# A nanobody against a Lentisphaeria response regulator

This site on a response regulator from a Lentisphaeria bacterium poses a mixed chemical problem. An exposed strand offers backbone hydrogen bonds, while the surrounding helices carry both hydrophobic side chains and many carboxylates. A binder has to cover the nonpolar surface without leaving charged groups buried and unpaired.

Target sequence: MDVVIVDDALLIQMHLKSFFKNVMKYNVVATGNDGIAAVELYKDFKPDLLTLDLSMPNKNGTDALREILEFDPKARVIICSAITDANKITETLNMGACCYIKKPLIFSDPEYILQIKEDIAEALED

Starting nanobody (VHH) sequence: QVQLVESGGGLVQAGDSLTLSCAASGRTSILETMGWFRQHPGKEREFVASILVLIDKTYYADSVKGRFTISRDDVKNMVYLQMNSLKPEDTAVYYCAARMIISLIFTERSFSYWGQGTQVTVSS

This is the structural model for those sequences.
């Protein structure tokens, strides 16, 4: 599986890259730091999965999600965000995001890692 | 390190009401979706109801809409299933289930934590 990771925090990019590479055994093909990069990288790489932060400069994650799904209605996008607003979470899921993962990512916890791995894999097989 | 324990099952008559409870213990703060499934004799577990913990949004299988209500008590780490207007077709083992992601896909495979089950028998 090919993965694009989009988040404006370098630390989050590094943690997600390590997780997908070492735990999921997926191929991280690109990383981006804003919503414009999210759309461009999706179009260029057509990855099996794109992870998307919602709070980013230049184009926010919700707008990027909309554009990606307009381009490819079968796009598999996982939202990874610190935003806990009910309307925002519901909006992104109703638009067609595969799932919503709330930050912080607890990658120091082996049980969390195992369960989030299984939950992501099941969400992608739909 | 998450444990789910169901209670409240039993034998009831058609038309009766029953409340199932699910006690969650351990590292419950990681749970983002909780729900109920049921297993009829000789069949796979099927979705009944779910609740998105963070936002209290609820979802129901068509067969139980309007009769069943899922709710939770965050302080007690409890999830409830209020079952009204019970039918013999509701006879099953009911399972509490949970997972760490927020998603609108409610399949048996999409849940990672499971209780032991509680029997509900509805006689005509």
């Amino acid at each position: 599986m090919d993965v694009v990771i989009v988040d404006d925090a370098l630390l989050i990019q590094m943690h997600l890259k390590s997780f997908f590479k070492n735990v999921m055994k997926y191929n991280v093909v690109a990383t981006g730091n804003d919503g414009i990069a999210a759309v461009e990288l999706y179009k260029d790489f057509k990855p099996d999965l794109l992870t998307l932060d919602l709070s980013m400069p230049n184009k926010n994650g919700t707008d990027a999600l909309r554009e990606i799904l307009e381009f490819d209605p079968k796009a598999r996008v996982i939202i990874c965000s610190a935003i806990t607003d009910a309307n925002k979470i519901t909006e992104t899921l109703n638009m067609g995001a595969c799932c919503y993962i709330k930050k912080p990512l607890i990658f120091s916890d082996p049980e969390y890692i195992l369960q989030i791995k299984e939950d992501i894999a099941e969400a992608l097989e739909d | 390190q998450v444990q789910l324990v169901e209670s409240g099952g039993g034998l009831v008559q058609a038309g009766d009401s029953l409340t199932l409870s699910c006690a969650a213990s351990g590292r419950t703060s990681i749970l983002e979706t909780m729900g109920w499934f049921r297993q009829h004799p000789g069949k796979e577990r099927e979705f009944v109801a779910s609740i998105l913990v963070l936002i209290d949004k609820t979802y129901y299988a068509d067969s139980v809409k309007g009769r069943f209500t899922i709710s939770r008590d965050d302080v007690k780490n409890m999830v409830y299933l209020q079952m009204n207007s019970l039918k013999p077709e509701d006879t099953a083992v009911y399972y509490c289930a949970a997972r760490m992601i927020i998603s609108l896909i409610f399949t048996e495979r999409s849940f990672s934590y499971w209780g032991q089950g509680t029997q509900v028998t509805v006689s005509s």

Every structure here, and every gain, loss or lack of change, is computed rather than measured. Numbering is sequential along each chain and follows no antibody scheme. Each trial mutates the working design, meaning the best nanobody so far, and is compared with it.

## CDR3 along the strand and the acidic helix

Trial 1 makes I101V in CDR3, and the predicted effect is neutral. Valine keeps the isoleucine's contacts with target Cys99 and Asp119, although binder Met100 loses touch with target Ile116. The extra methyl group appears to matter little. The working design keeps isoleucine.

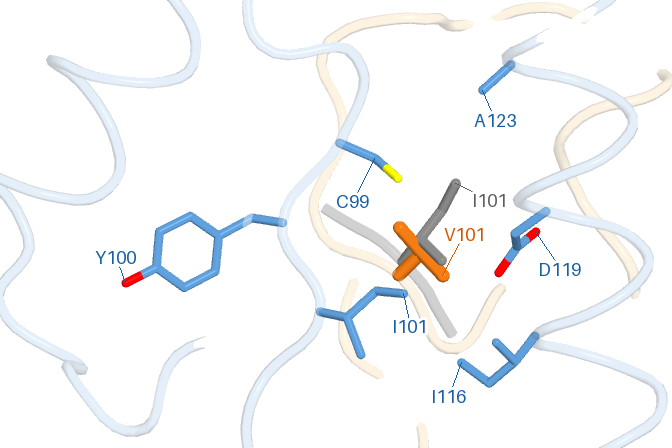
I101V beside target Cys99 and Asp119, with the old side chain in gray, the new one in orange and target residues in blue. The close-ups each come from a single predicted structure, whose polar contacts are dashed; a bond that most other predictions lack is treated as absent in the text.

Trial 2, L54D/L104F/R109Y/S112Q, is predicted to impair binding and is set aside. Beforehand, binder Leu54 rests against target Thr84 and Ile89, and binder Leu104 against target Leu93. Binder Arg109 pairs with target Glu122, and binder Ser112 hydrogen-bonds to target Asp119. The mutant cannot be placed reliably, so its contacts are unknown. Adding an acid and removing a base may suit this acidic target poorly, but no single mutation can be blamed.

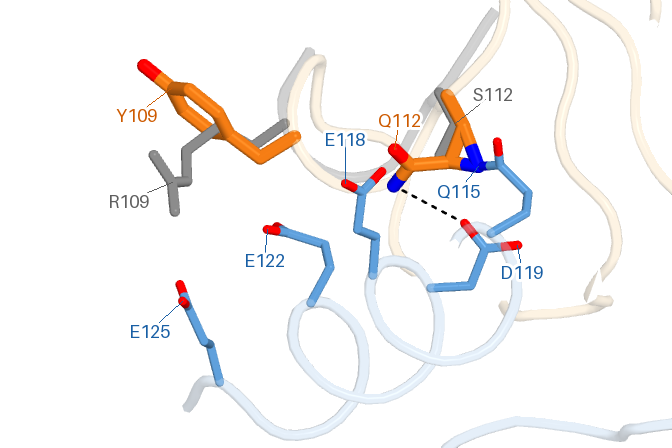
S112Q and R109Y with target Gln115, Asp119 and Glu122.

With I105R in trial 3, the modelled interaction gets stronger. The CDR3 isoleucine lies against target Asp126, offering nothing to its charge, whereas arginine lies along target Glu122 and forms a salt bridge with it. A cation probably complements this acidic end of the helix better. I105R enters the working design.

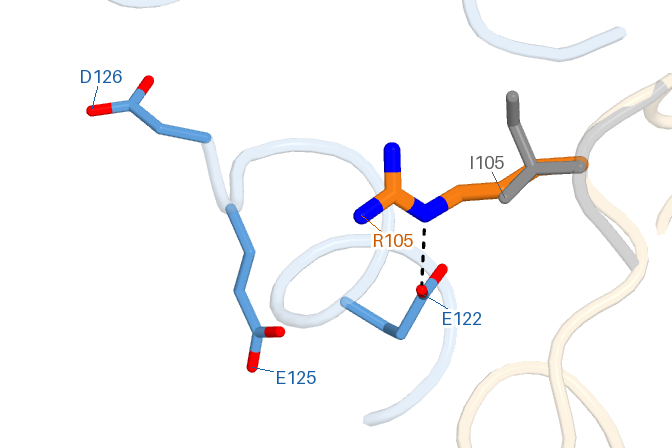
I105R near target Glu122, Glu125 and Asp126.

Trial 4 introduces I102P, which ranks far lower and is dropped. Binder Ile102 touches target Tyr100 and shares a backbone hydrogen bond with it, tying CDR3 to the strand. Proline lacks an amide hydrogen and restricts the backbone, so it plausibly breaks this pairing, though there is no dependable model of the mutant complex to confirm it.

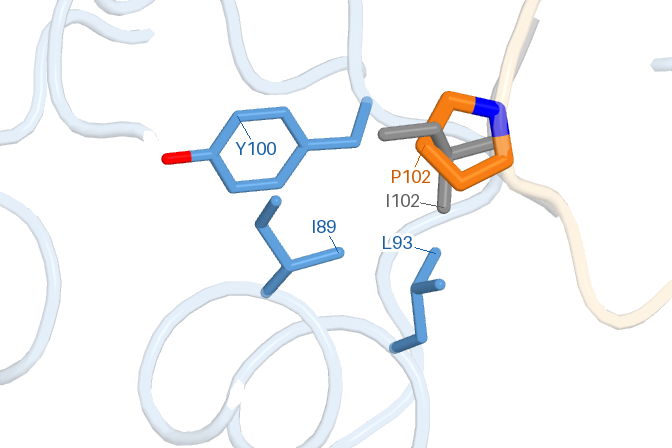
I102P with target Ile89, Leu93 and Tyr100.

## CDR2 and the surface around target Ile89

In trial 5, Y59W/I102Y is predicted to improve binding. In CDR2, Tyr59 has no steady partner, but tryptophan reaches target Thr90. Binder Tyr102 preserves the backbone bond to target Tyr100 and extends its packing to target Ile89.

Elsewhere, binder Lys57 meets target Thr90, binder Leu104 meets target Asn94, and binder Arg105 hydrogen-bonds to the backbone of target Cys98. Binder Ile55, Ser103 and Tyr113 give up some packing. The larger rings may cover the surface more fully, but their contributions cannot be separated. Both are carried forward.

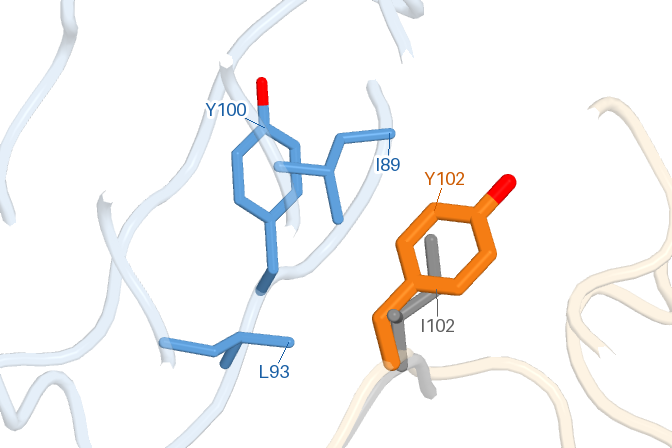
I102Y among target Ile89, Leu93 and Tyr100.

Trial 6 makes I55P in CDR2, and the design ranks higher. Both side chains sit against target Ala86, and binder Trp59 loses its packing with target Thr90, so the contacts do not explain the gain. Proline may steady this loop in a useful shape. It joins the working design.

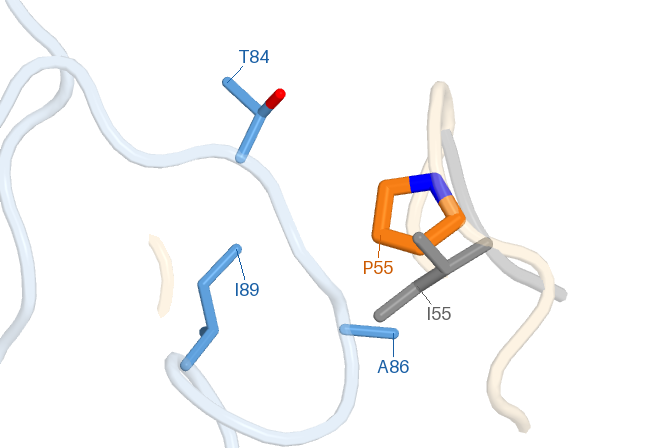
I55P beside target Thr84, Ala86 and Ile89.

## The charged edges of the site

Trial 7, E32D/K57L, is predicted to bind far worse and is discarded. In CDR1, Glu32 both lies against target Lys102 and pairs with its charge; the shorter aspartate keeps only the salt bridge. In CDR2, Lys57 grazes target Thr90, while leucine settles against target Ala86. Binder Arg105 also leaves target Cys98 and Ala123 for the backbone of target Glu125. Shorter reach, lost positive charge or this rearrangement could each contribute, and new backbone hydrogen bonds evidently do not compensate.

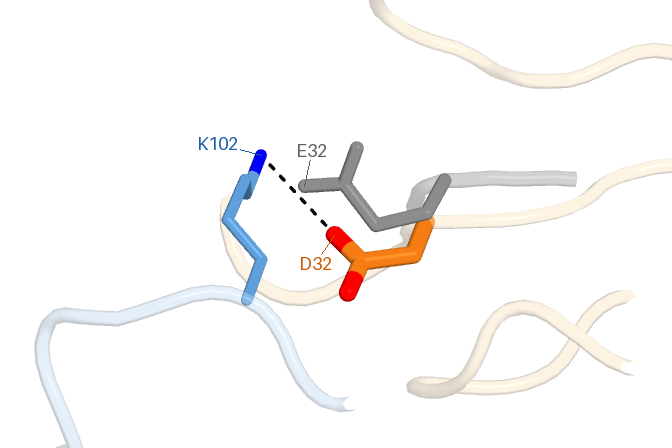
E32D next to target Lys102.

For R105Y/S110H in trial 8, the predicted effect is strongly negative. Binder Arg105 engages target Cys98, Glu122 and Ala123, whereas tyrosine merely leans on target Asp126. Binder His110 retains the serine's contact with target Glu122 and adds hydrogen bonds to that residue's backbone and to target Asp126. Binder Arg109 gains salt bridges to the same acids. Losing the cation at 105 is a plausible cost, although histidine may share responsibility. Neither mutation is kept.

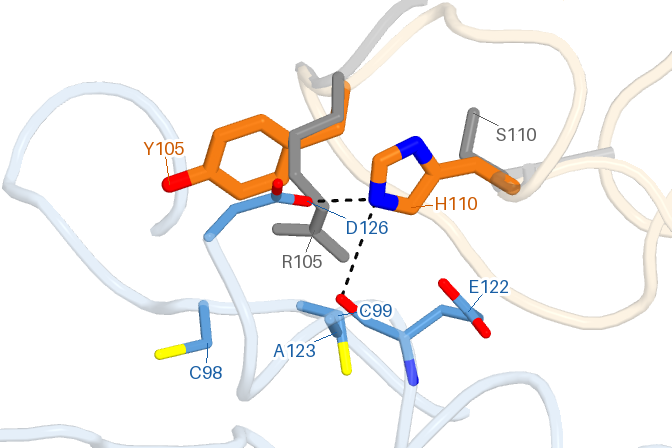
R105Y and S110H with target Cys98, Glu122, Ala123 and Asp126.

## CDR3 around target Cys99 and Tyr112

Trial 9 makes S103R, and the modelled interaction gets weaker. Binder Ser103 only brushes target Leu93, Cys98 and Cys99. Arginine fits against target Cys99 and Ala123 and forms salt bridges with target Glu122 and Asp126, but binder Arg105 loses its hold on target Cys98 and Ala123. The arginines seem to compete for space, at a net cost in this background. Serine stays.

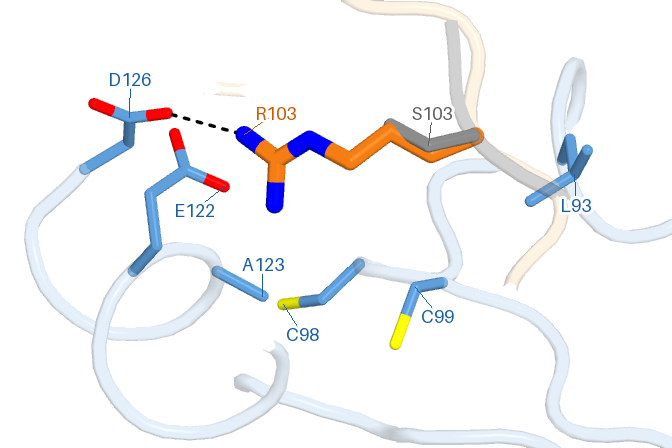
S103R among target Cys99, Glu122, Ala123 and Asp126.

M100L, in trial 10, ranks about the same. Leucine covers target Tyr112, Gln115 and Ile116 as methionine does, and a backbone-mediated hydrogen bond with target Asp119 appears. Binder Arg27, Ile30 and Pro55 also gain packing, without a clear benefit. Either hydrophobic side chain seems adequate on this helix face, and the working design retains methionine.

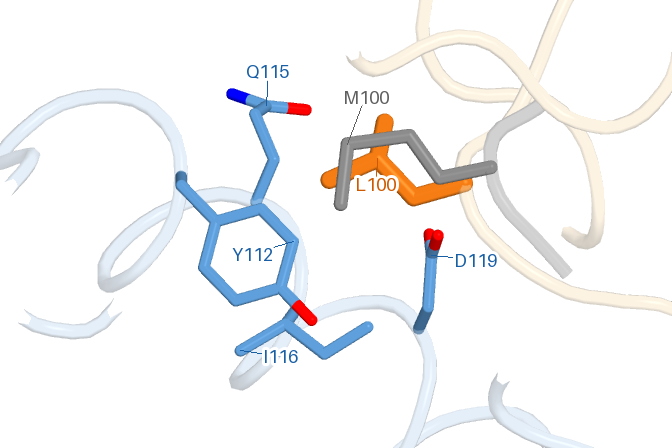
M100L against target Tyr112, Gln115, Ile116 and Asp119.

Trial 11, S103K, is predicted to impair binding greatly and is not adopted. In place of the serine's glancing contacts, lysine touches target Cys99 and pairs with target Glu122. Binder Arg105 again loses target Cys98 and Ala123, and binder Ser112 parts from target Gln115. A new salt bridge may therefore come at a neighbour's expense, although the contacts do not clearly show why lysine fares worse than arginine.

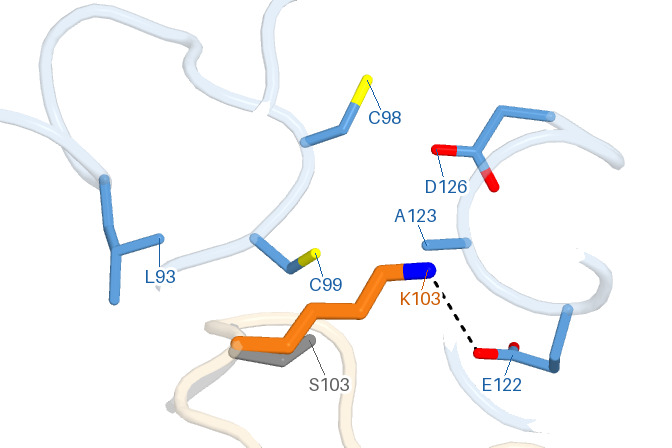
S103K near target Cys98, Cys99 and Glu122.

Trial 12 combines S103D/Y113K and ranks far lower, leaving the working design unchanged. Aspartate, like serine, makes only faint contacts around target Cys99. Binder Lys113 packs more closely with target Gln115 than the tyrosine does, but the salt bridge between binder Arg105 and target Glu122 disappears. An added carboxylate may be repelled by the target's acids, though the loss of the aromatic ring could also matter.

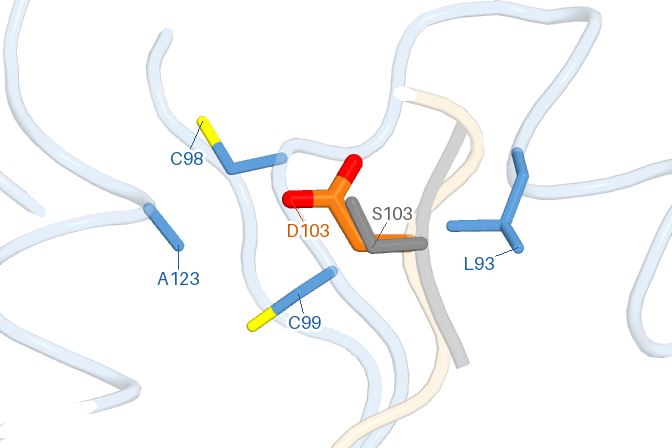
S103D with target Leu93, Cys98, Cys99 and Ala123.

## The strand and its flanking helices

Trial 13, P55I/Y102L/R105T/T107S, is predicted to bind far worse and is rejected. It replaces binder Pro55 at target Ala86, binder Tyr102 at the strand, binder Arg105 at the acidic helix, and binder Thr107, which skims target Glu122. No trustworthy placement emerges for the mutant. Proline at 55 and arginine at 105 each help when introduced alone, so their removal is a reasonable suspect.

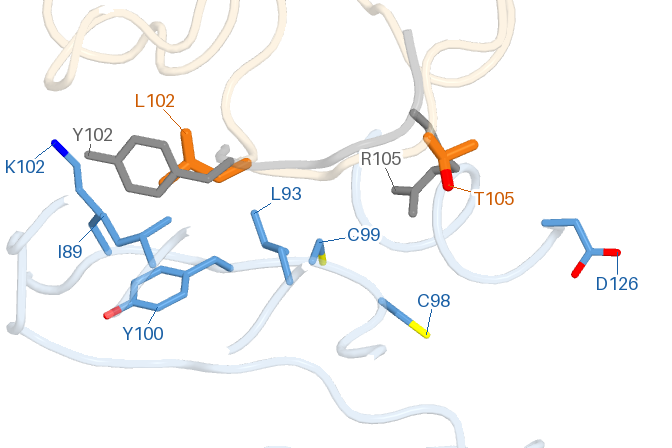
Y102L and R105T with target Ile89, Cys98, Tyr100 and Asp126.

With P55I/Y102P/L104R/R109K in trial 14, the modelled interaction gets much weaker, and nothing is carried forward. The mutant's position on the target is again uncertain. In the working design, binder Leu104 covers target Leu93 and Asn94, and binder Arg109 pairs with target Glu125. Proline at 102 probably disturbs strand pairing, as inferred in trial 4. Losing binder Pro55, putting a charge beside a target leucine and shortening the cation at 109 may add to the cost.

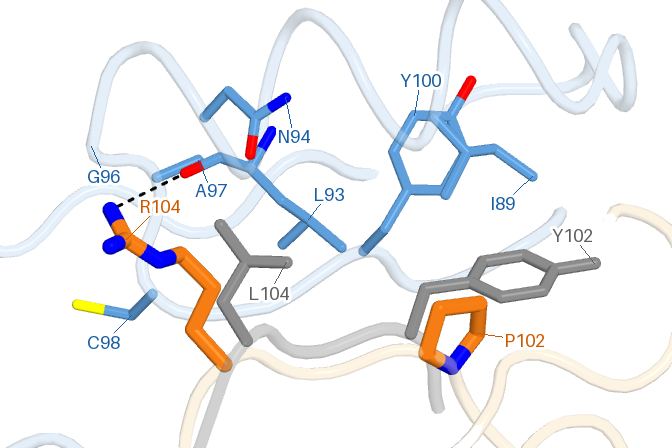
Y102P and L104R near target Leu93, Asn94 and Tyr100.

Trial 15 makes E32Q/M100L/Y102I/S103R, and the predicted effect is positive. Binder Gln32 still lies against target Lys102, with a hydrogen bond replacing the salt bridge. Binder Leu100 keeps the methionine's packing and adds the hydrogen bond with target Asp119. Binder Ile102 retains the tyrosine's contacts and also touches target Lys102. Binder Arg103 fills the serine's loosely occupied spot, meeting target Cys99 and Ala123 and pairing with target Asp126.

Binder Arg105 loses target Cys98 and Ala123 and its salt bridge to target Glu122, so these contacts are not indispensable. Since S103R alone ranks lower and M100L alone is neutral, context appears to matter, and no individual mutation earns the credit. All four enter the working design.

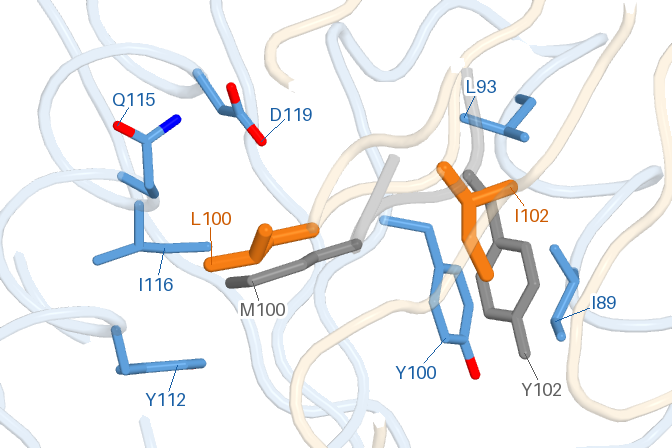
Y102I and M100L with target Ile89, Tyr100, Tyr112 and Ile116.

In trial 16, L54I/I101V leaves predicted binding essentially unchanged and is not retained. Binder Ile54 keeps the leucine's backbone hydrogen bond to target Lys102 and adds contact with target Thr84. Binder Val101, like the isoleucine, touches target Cys99, Ile101 and Asp119. Both positions appear to tolerate these modest aliphatic swaps.

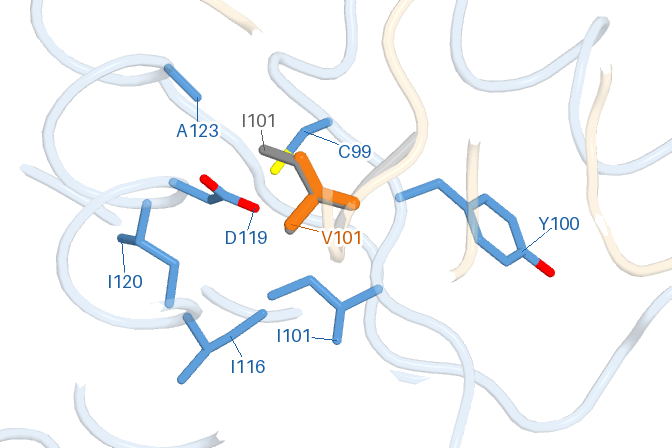
Binder I101V beside target Cys99, Ile101 and Asp119.

Trial 17, L54D/W59L/R105N/R109V, ranks far lower and is set aside. Binder Asp54 loses the backbone bond to target Lys102 and only grazes target Ala86, while binder Leu59 lacks the tryptophan's light touch on target Thr90. Binder Asn105 gives up the salt bridge to target Asp126, and binder Val109 still touches target Glu122 but cannot pair with it or target Glu125. Binder Gln32 also loses its hydrogen bond. Lost charge pairing is a likely contributor, although the CDR2 mutations cannot be excluded.

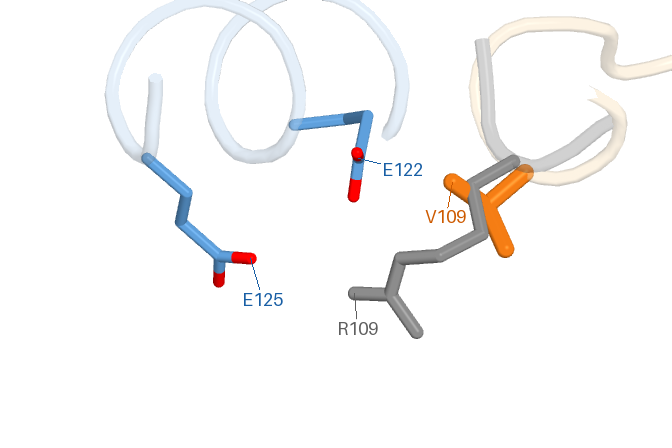
R109V near target Glu122 and Glu125.

## The whole interface

The best design overall comes from trial 15 and differs from the start by E32Q/I55P/Y59W/M100L/S103R/I105R. It is predicted to bind far better than the starting nanobody, and its interface is modelled with confidence.

Final sequence: QVQLVESGGGLVQAGDSLTLSCAASGRTSILQTMGWFRQHPGKEREFVASILVLPDKTWYADSVKGRFTISRDDVKNMVYLQMNSLKPEDTAVYYCAARLIIRLRFTERSFSYWGQGTQVTVSS

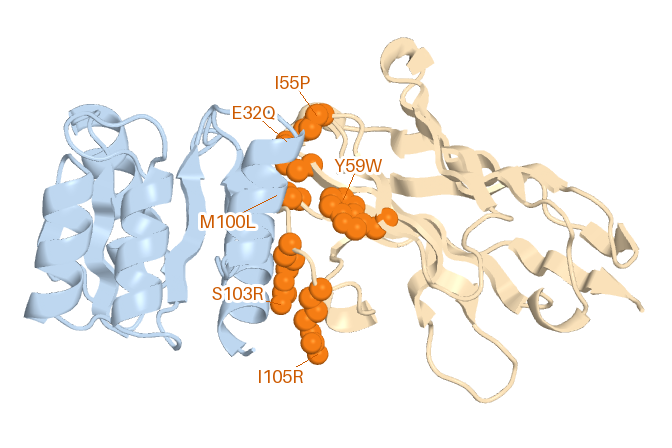
The final complex, with the target in pale blue, the binder in pale orange and side chains that differ from the start as orange spheres.

The predictions favor a hydrophobic CDR3 core paired with the target strand. On the binder, this means methionine or leucine at 100, isoleucine or valine at 101, and isoleucine or tyrosine at 102, with a backbone free to bond to target Tyr100. Binder Leu104 covers target Leu93, although it is never tested alone. Around this core, the favored design has proline at 55, an aliphatic residue at 54, and glutamine at 32, which like glutamate is long enough to lie against target Lys102.

Facing target Glu122, Glu125 and Asp126, the predictions favor arginine at binder 105 and, on evidence from combined mutations only, at 109. Arginine at 103 belongs to a favorable combination but ranks lower by itself. The predictions argue against proline at 102 and lysine at 103 and, less directly, against aspartate at 54 or 103 and removing the arginines that face the acidic helix.